Mutating a helical minibinder against bacterial ATP synthase subunit F

The surface of bacterial ATP synthase subunit F covered by this binder runs from a helix near the N terminus, across largely hydrophobic beta strands, to the end of another helix and a loop rich in lysine and arginine. The binder was an 82-residue miniprotein with two helices. All structures and outcomes described here were computed, and none has been tested at the bench.

Target sequence: MKFFLISDNVDTKMGMRFAGIDGVVVHTEEEVTRELTKAMEREDVAVILMTETLVSLCPDLIYDLKLNRKKPLIVEIPDRHGNGRTKDSITKYVQDAIGVKL

Starting binder: DHETARAIALAIYEVMALKREFEIQYASNIIKLKKVIAAERRGDGPEQELKEAKERHRMQIKIAAAAIEWLKNIEKRLRGEQ

Predicted starting complex, target first:
């Protein structure tokens, strides 16, 4: 089982790299469509991770793939910039993660 | 190294957030599968579409469960590297 990341930002790509998840950084609908199509053709990819910003560029395509495909599973990652204070939010989430569920 | 420690903490945060998303996907697909099975038993709807939906939800449950397991192992590895 392999994950593949399609991200709108380098920070998310670098973070996932530490987790052993390969990915690309793209910014346009054309780039998203190209990379998504390539990832869908890989039989070893079971999960595609996409940042919310990129899902918003091609919502009809993502909806169709989620509805009609057994795999890969497409999972949206929240846009950290949409939280307003991304670094403060990350620090808080790390503290919470170390707490109860860890 | 301070920069490395920060990068590892960010990775742990992303892994944990991702695990939560797969837990949601797991639960959602279980609910959808139960609905499809119930509809199949009642004869509600086209048989082929129900069969395909059932297979889809079963596969997605399997993938979500495996992803959760894998992310638990990644989290453990990242914490051991700190």
């Amino acid at each position: 089982m392999k994950f593949f990341l399609i991200s709108d930002n380098v920070d998310t790509k670098m973070g996932m790299r530490f987790a052993g998840i390969d990915g690309v950084v793209v910014h346009t609908e054309e780039e998203v469509t190209r990379e998504l199509t390539k990832a869908m053709e890989r039989e070893d990819v079971a999960v595609i991770l996409m940042t919310e910003t990129l899902v918003s560029l091609c919502p009809d395509l993502i909806y169709d793939l989620k509805l009609n495909r057994k795999k890969p599973l497409i999972v949206e990652i929240p846009d950290r910039h949409g939280n307003g204070r991304t670094k403060d939010s990350i620090t808080k989430y790390v503290q919470d993660a170390i707490g109860v569920k860890l | 190294d301070h920069e490395t420690a920060r990068a590892i903490a960010l990775a742990i945060y992303e892994v944990m957030a991702l695990k939560r998303e797969f837990e949601i996907q797991y639960a959602s697909n279980i609910i959808k599968l139960k609905k499809v099975i119930a509809a199949e038993r009642r004869g509600d709807g086209p048989e082929q579409e129900l069969k395909e939906a059932k297979e889809r939800h079963r596969m997605q449950i399997k993938i979500a469960a495996a992803a959760i397991e894998w992310l638990k192992n990644i989290e453990k590895r990242l914490r051991g590297e700190q």

Each design was made from, and compared with, the best one so far, which I call the baseline. The starting binder could not be placed on the target with any confidence.

The first design carried Q60E, in the second helix, and its predicted binding was weaker. Glutamate keeps the shape of glutamine but gains a charge and loses a hydrogen bond donor. Neither version had a reliable pose, so I could not tie the loss to a contact.

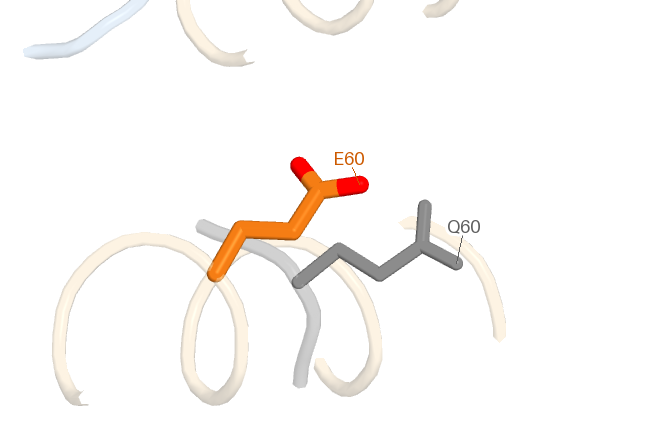
Q60E, with no target residue near enough to draw; close-ups show old side chains in gray, new ones in orange and target residues in blue. In every panel, a dashed line is a polar contact in that particular model; the text follows the consensus of the predictions, so the two can differ.

A11Y/Y13M/R56D was also expected to be a weaker binder. It added one aromatic ring to the first helix, removed another and reversed a charge on the second helix. The placement stayed uncertain, and the three effects could not be separated.

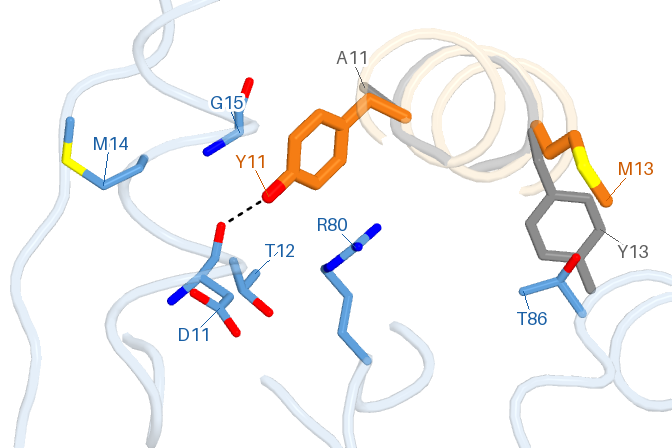
A11Y and Y13M, with target Asp11, Thr12, Met14, Gly15 and Arg80.

With A7K/Y13F/E21K, predicted binding was about the same. Two lysines made the first helix more positive and the ring at position 13 lost its hydroxyl, but no definite binding mode emerged.

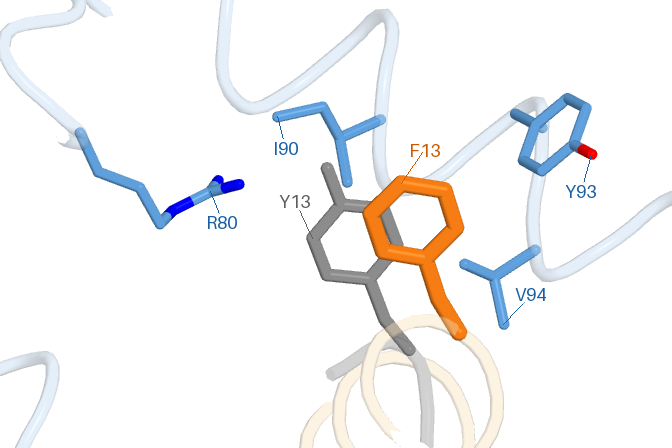
Y13F, with target Arg80, Ile90, Tyr93 and Val94.

L78Y, near the end of the second helix, weakened predicted binding. A larger ring with a polar tip may suit this position less well than leucine, though there were no trustworthy contacts to show why.

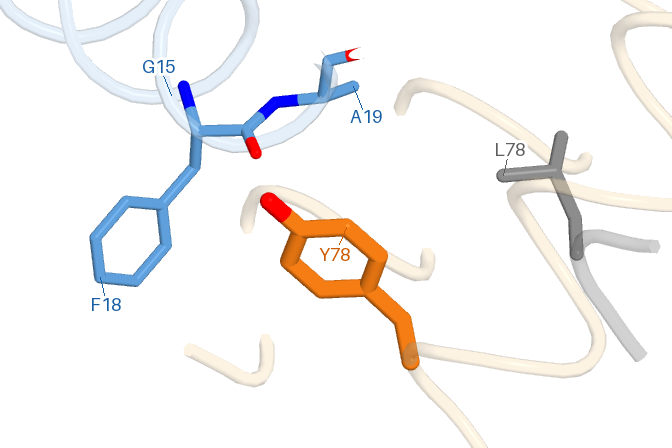
L78Y, with target Gly15, Phe18 and Ala19.

Next came I8F/A67Y/E75V, again with weaker predicted binding. Each helix gained an aromatic side chain, and the second also traded a carboxylate for valine. This extra hydrophobic bulk did not settle the binder on the target.

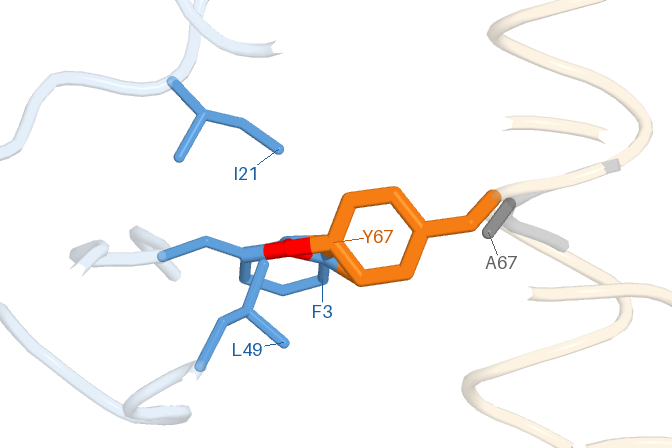
A67Y, with target Phe3, Ile21 and Leu49.

Y13R/E14D left predicted binding essentially unchanged. It put a positive charge beside a shortened acidic side chain on the first helix, and the pose remained unresolved.

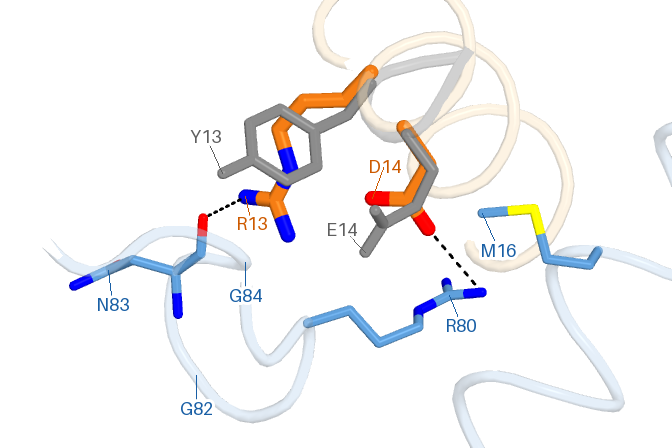
Y13R and E14D, with target Met16, Arg80 and Asn83.

Y13W alone likewise made little difference to predicted binding. Enlarging the ring gave no dependable interface, nor had any other replacement at binder position 13. The starting sequence was still the baseline.

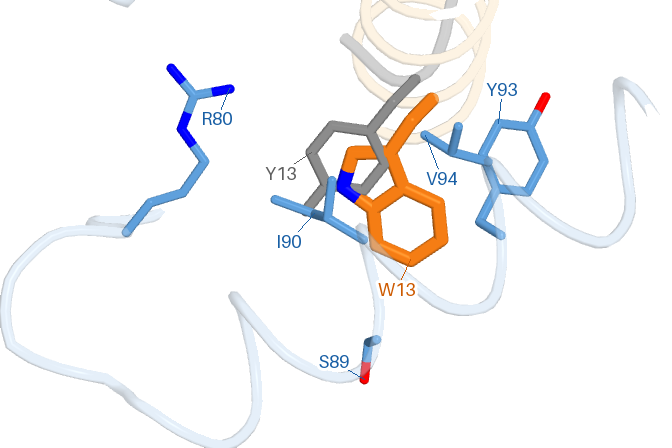
Y13W, with target Arg80, Ile90, Tyr93 and Val94.

The A7L design was expected to be a stronger binder. The complex now had a well-defined pose, with Leu7 on the binder's first helix resting against target Met16. Leucine probably reached a nonpolar surface that alanine was too short to cover. Lysine, tried here with two other mutations, had offered length with a charged tip and brought no gain. A7L was carried forward.

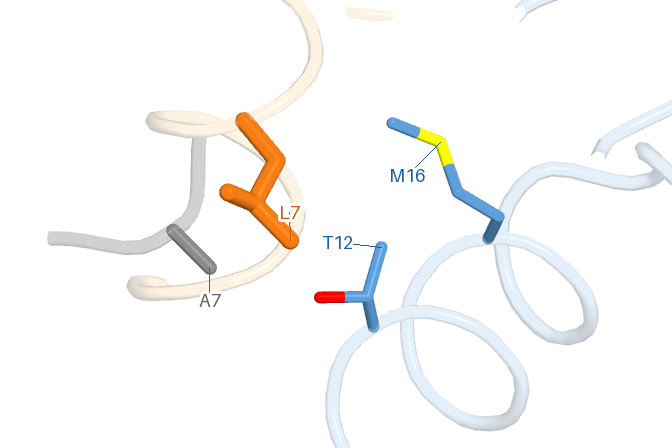
A7L, with target Thr12 and Met16.

On that baseline, R6E/L10R/L18V made predicted binding much weaker. Binder Leu10 had lain against target Pro78, and binder Leu18 had grazed target Ile74 and Val75, while binder Arg6 had no consistent partner. After the mutations the pose was no longer reliable. Putting a charge against the proline ring was a plausible cause, but it was not tested alone.

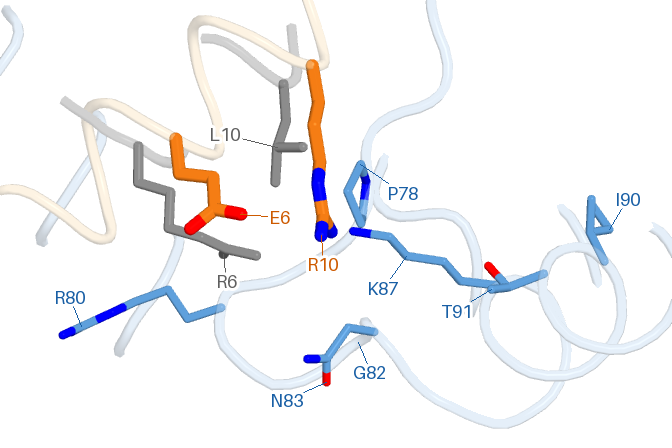
R6E and L10R, with target Pro78, Arg80, Lys87 and Ile90.

Predicted binding was also far weaker with Q60Y. Binder Gln60 had hydrogen bonded to the backbone of target Lys66 and Arg69 while lying against Lys70 and Leu73. With tyrosine, the binder lost its defined placement. I inferred that a bulky, rigid ring could not stand in for a slim amide beside this loop.

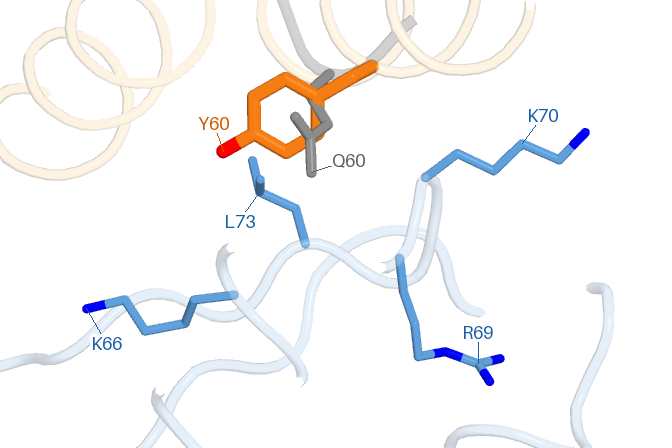
Q60Y, with target Lys66, Arg69, Lys70 and Leu73.

R6T/A64Y/E81W was expected to be a much weaker binder, and its pose was uncertain. Binder Arg6 and Glu81 had made no lasting contacts, whereas Ala64, on the second helix, had just reached target Leu73. Tyrosine may have been too large for that space, although the other mutations could have contributed.

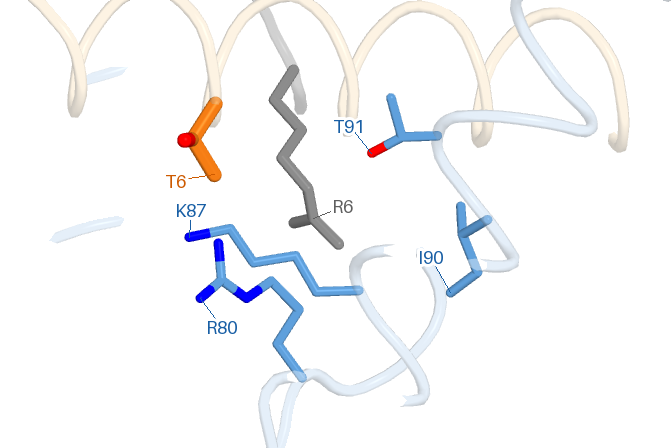
R6T, with target Arg80, Lys87, Ile90 and Thr91.

E14L/Q60K gave weaker predicted binding and shifted the pose. Binder Leu14 lay against target Val75, as the glutamate had. Binder Lys60 kept the contacts with target Lys70 and Leu73 and the hydrogen bond to the Lys66 backbone, but lost the bond to Arg69. That loss may have mattered, though two mutations and a moved binder left the cause open.

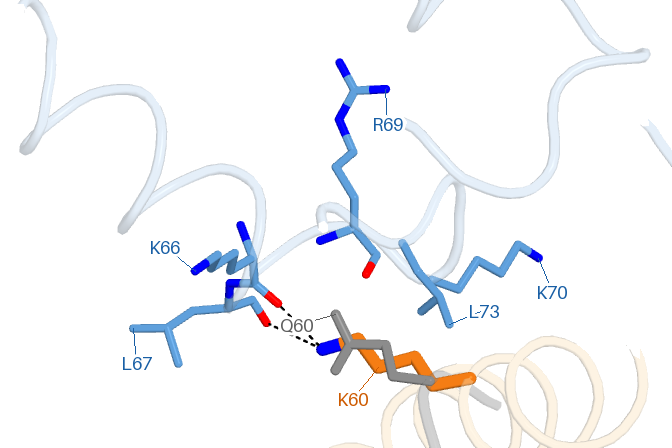
Q60K, with target Lys66, Arg69, Lys70 and Leu73.

The single mutation R56I weakened predicted binding. Arg56, on the binder's second helix, had hydrogen bonded to the backbone of target Leu67 and stretched along that residue, Asn68, Arg69 and Lys70. Isoleucine has neither the reach nor a side-chain donor, which probably explains why the pose became uncertain.

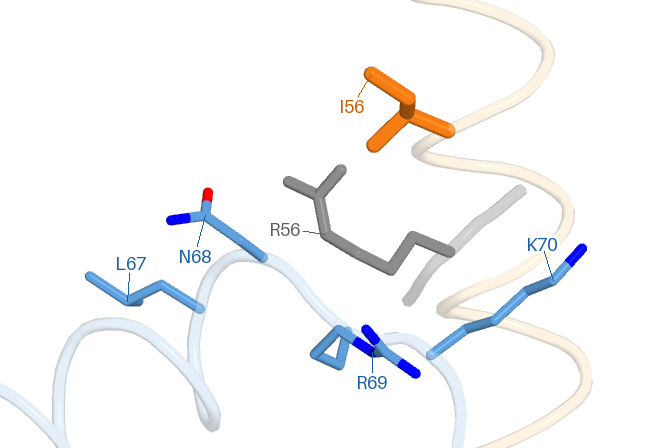
R56I, with target Leu67, Asn68, Arg69 and Lys70.

For I8W/R56E/W70V, predicted binding was far weaker, and no convincing pose remained. All three positions had been in contact: binder Ile8 with target Met16, binder Arg56 with the target's Leu67 to Lys70 stretch, and binder Trp70 with target Met1 and Phe3. Glutamate might seem suited to a basic loop, but it cannot donate a hydrogen bond to a backbone carbonyl. Crowding at position 8 or lost coverage at position 70 could equally have hurt.

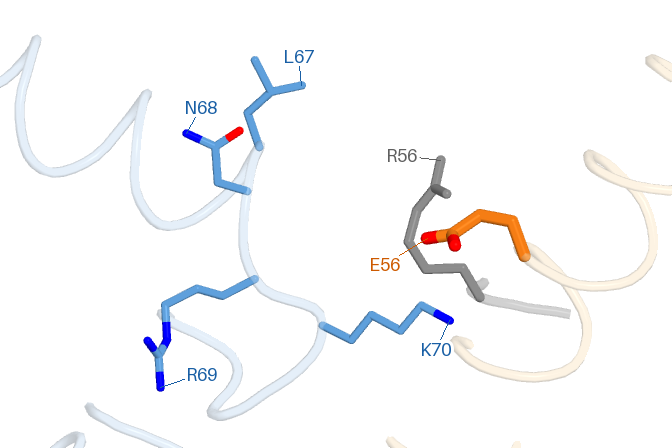
R56E, with target Leu67, Asn68, Arg69 and Lys70.

E14L/F22L made predicted binding much stronger. The pose shifted, taking binder position 14 from target Val75 to Thr12, Met16 and Pro78, and binder position 22 from target Leu73 to Val75. Elsewhere on the first helix, Thr4 moved from target Gly15 to Phe18, binder Ala5 met target Ile98, and binder Arg6 formed a salt bridge with target Asp11. Binder Ile8 and Val15 lost their respective contacts with target Met16 and Val75.

Removing a charge and trimming a ring may together have let the helix sit better on this nonpolar surface. E14L had also appeared in a design with weaker predicted binding, and F22L was never tried alone, so the credit belonged to the pair. Both joined the baseline.

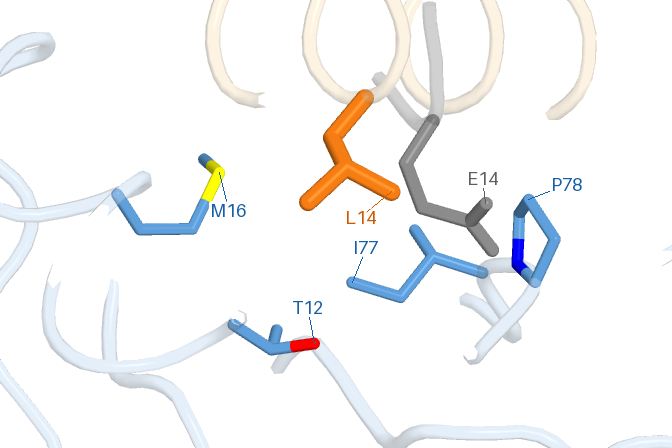
E14L, with target Thr12, Met16, Ile77 and Pro78.

A9W/Q25V/I63M was expected to bind about as well as the baseline. Binder position 9 exchanged target Val94 for Ala97, and binder Met63 covered target Ala46, Lys71 and Leu73 just as isoleucine had. Binder Val25 gave up the glutamine's hydrogen bond to the backbone of target Ile74 and only brushed Leu73 and Val75. Other contacts came and went, perhaps balancing out, and these mutations were not kept.

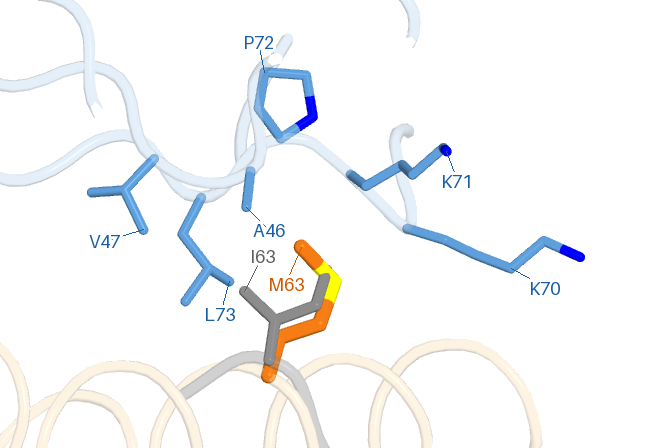
I63M, with target Ala46, Lys71, Pro72 and Leu73.

With E3Y/L18A/E81L, predicted binding was stronger. Neither glutamate had had a regular partner, but binder Tyr3 now hydrogen bonded to target Asp11, and binder Leu81 lightly touched target Phe18. Binder Leu18 had sat against target Phe3, Leu49, Val75 and Ile77, whereas alanine only skimmed the last three.

Along the same helix, binder Leu7, Leu14 and Val15 gained contacts with target Asp11, Ile77 and Met16, respectively. Binder Arg6 lost its salt bridge and its contact with target Val94, and binder Ala5 left target Ile98. The smaller residue at position 18 may have let its neighbours settle closer, or the new hydrogen bond may have outweighed the lost packing. All three mutations were carried forward.

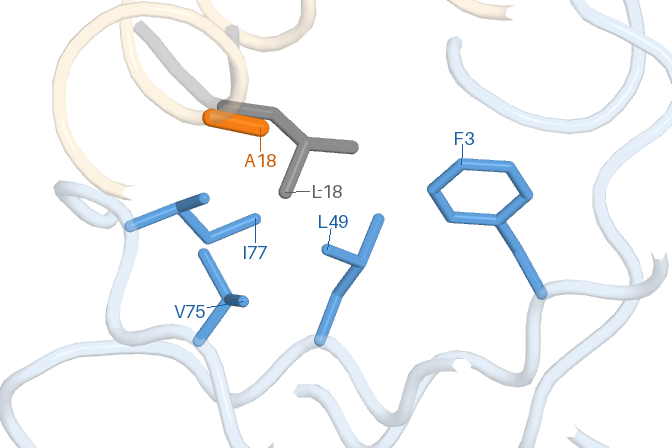
L18A, with target Phe3, Leu49, Val75 and Ile77.

A11I/E21G/A67K was expected to be a far weaker binder, and it could not be placed reliably. Binder Ala11 had fitted against target Gly15, binder Glu21 against target Val75, and binder Ala67 against target Met1 and Phe3. Larger side chains probably crowded the two alanine sites, while glycine removed a contacting side chain and tends to destabilize helices. Any of the three could have been responsible.

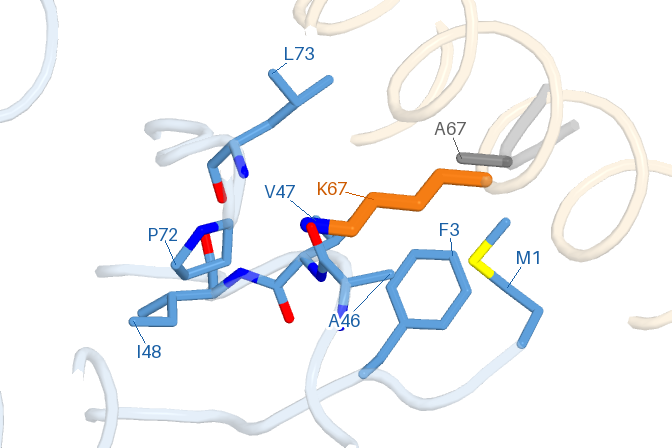
A67K, with target Met1, Phe3, Ala46 and Leu73.

The best design overall was therefore E3Y/A7L/E14L/L18A/F22L/E81L. It had a confidently modelled interface and much stronger predicted binding than the starting binder.

Final binder: DHYTARLIALAIYLVMAAKRELEIQYASNIIKLKKVIAAERRGDGPEQELKEAKERHRMQIKIAAAAIEWLKNIEKRLRGLQ

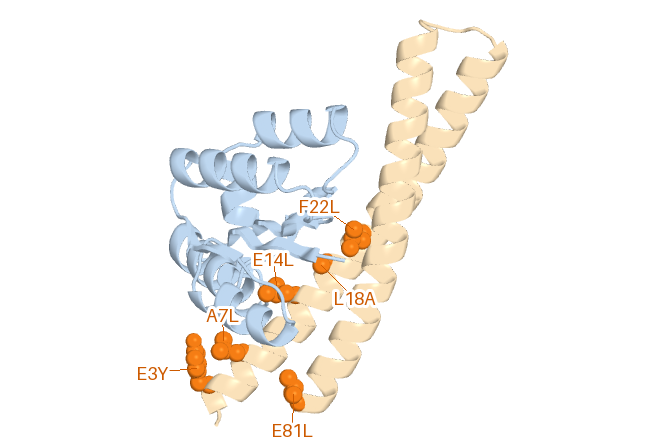
The final complex, with the target in pale blue, the binder in pale orange and side chains that differ from the start as orange spheres.

Taken together, the predictions favored aliphatic side chains along the binder's first helix. The clearest case was Leu7, which ended up against target Asp11, Met14, Gly15 and Phe18. Binder Leu14 and Leu22 were favored as a pair, the first against target Thr12, Met16, Ile77 and Pro78, the second against Val75. A tyrosine at position 3 bonding to target Asp11, an alanine at 18 and a leucine at 81 were supported only as a group.

On the second helix, the predictions favored Arg56 and Gln60, flexible hydrogen bond donors that reached the target backbone at Leu67 and Arg69. Binder Ile63, Trp70, Leu71, Ile74 and Leu78 continued the interface as a hydrophobic strip across target Leu73, Met1, Phe3, Ala19 and Phe18, though their individual roles were less well tested. The changes to avoid, by these predictions, were replacing Arg56 or Gln60, even with acids aimed at the basic loop, and putting tyrosine at position 78. Less directly, the combined mutations argued against a charge at binder position 10, a small residue at 70, and bulk in place of the alanines at 11, 64 and 67.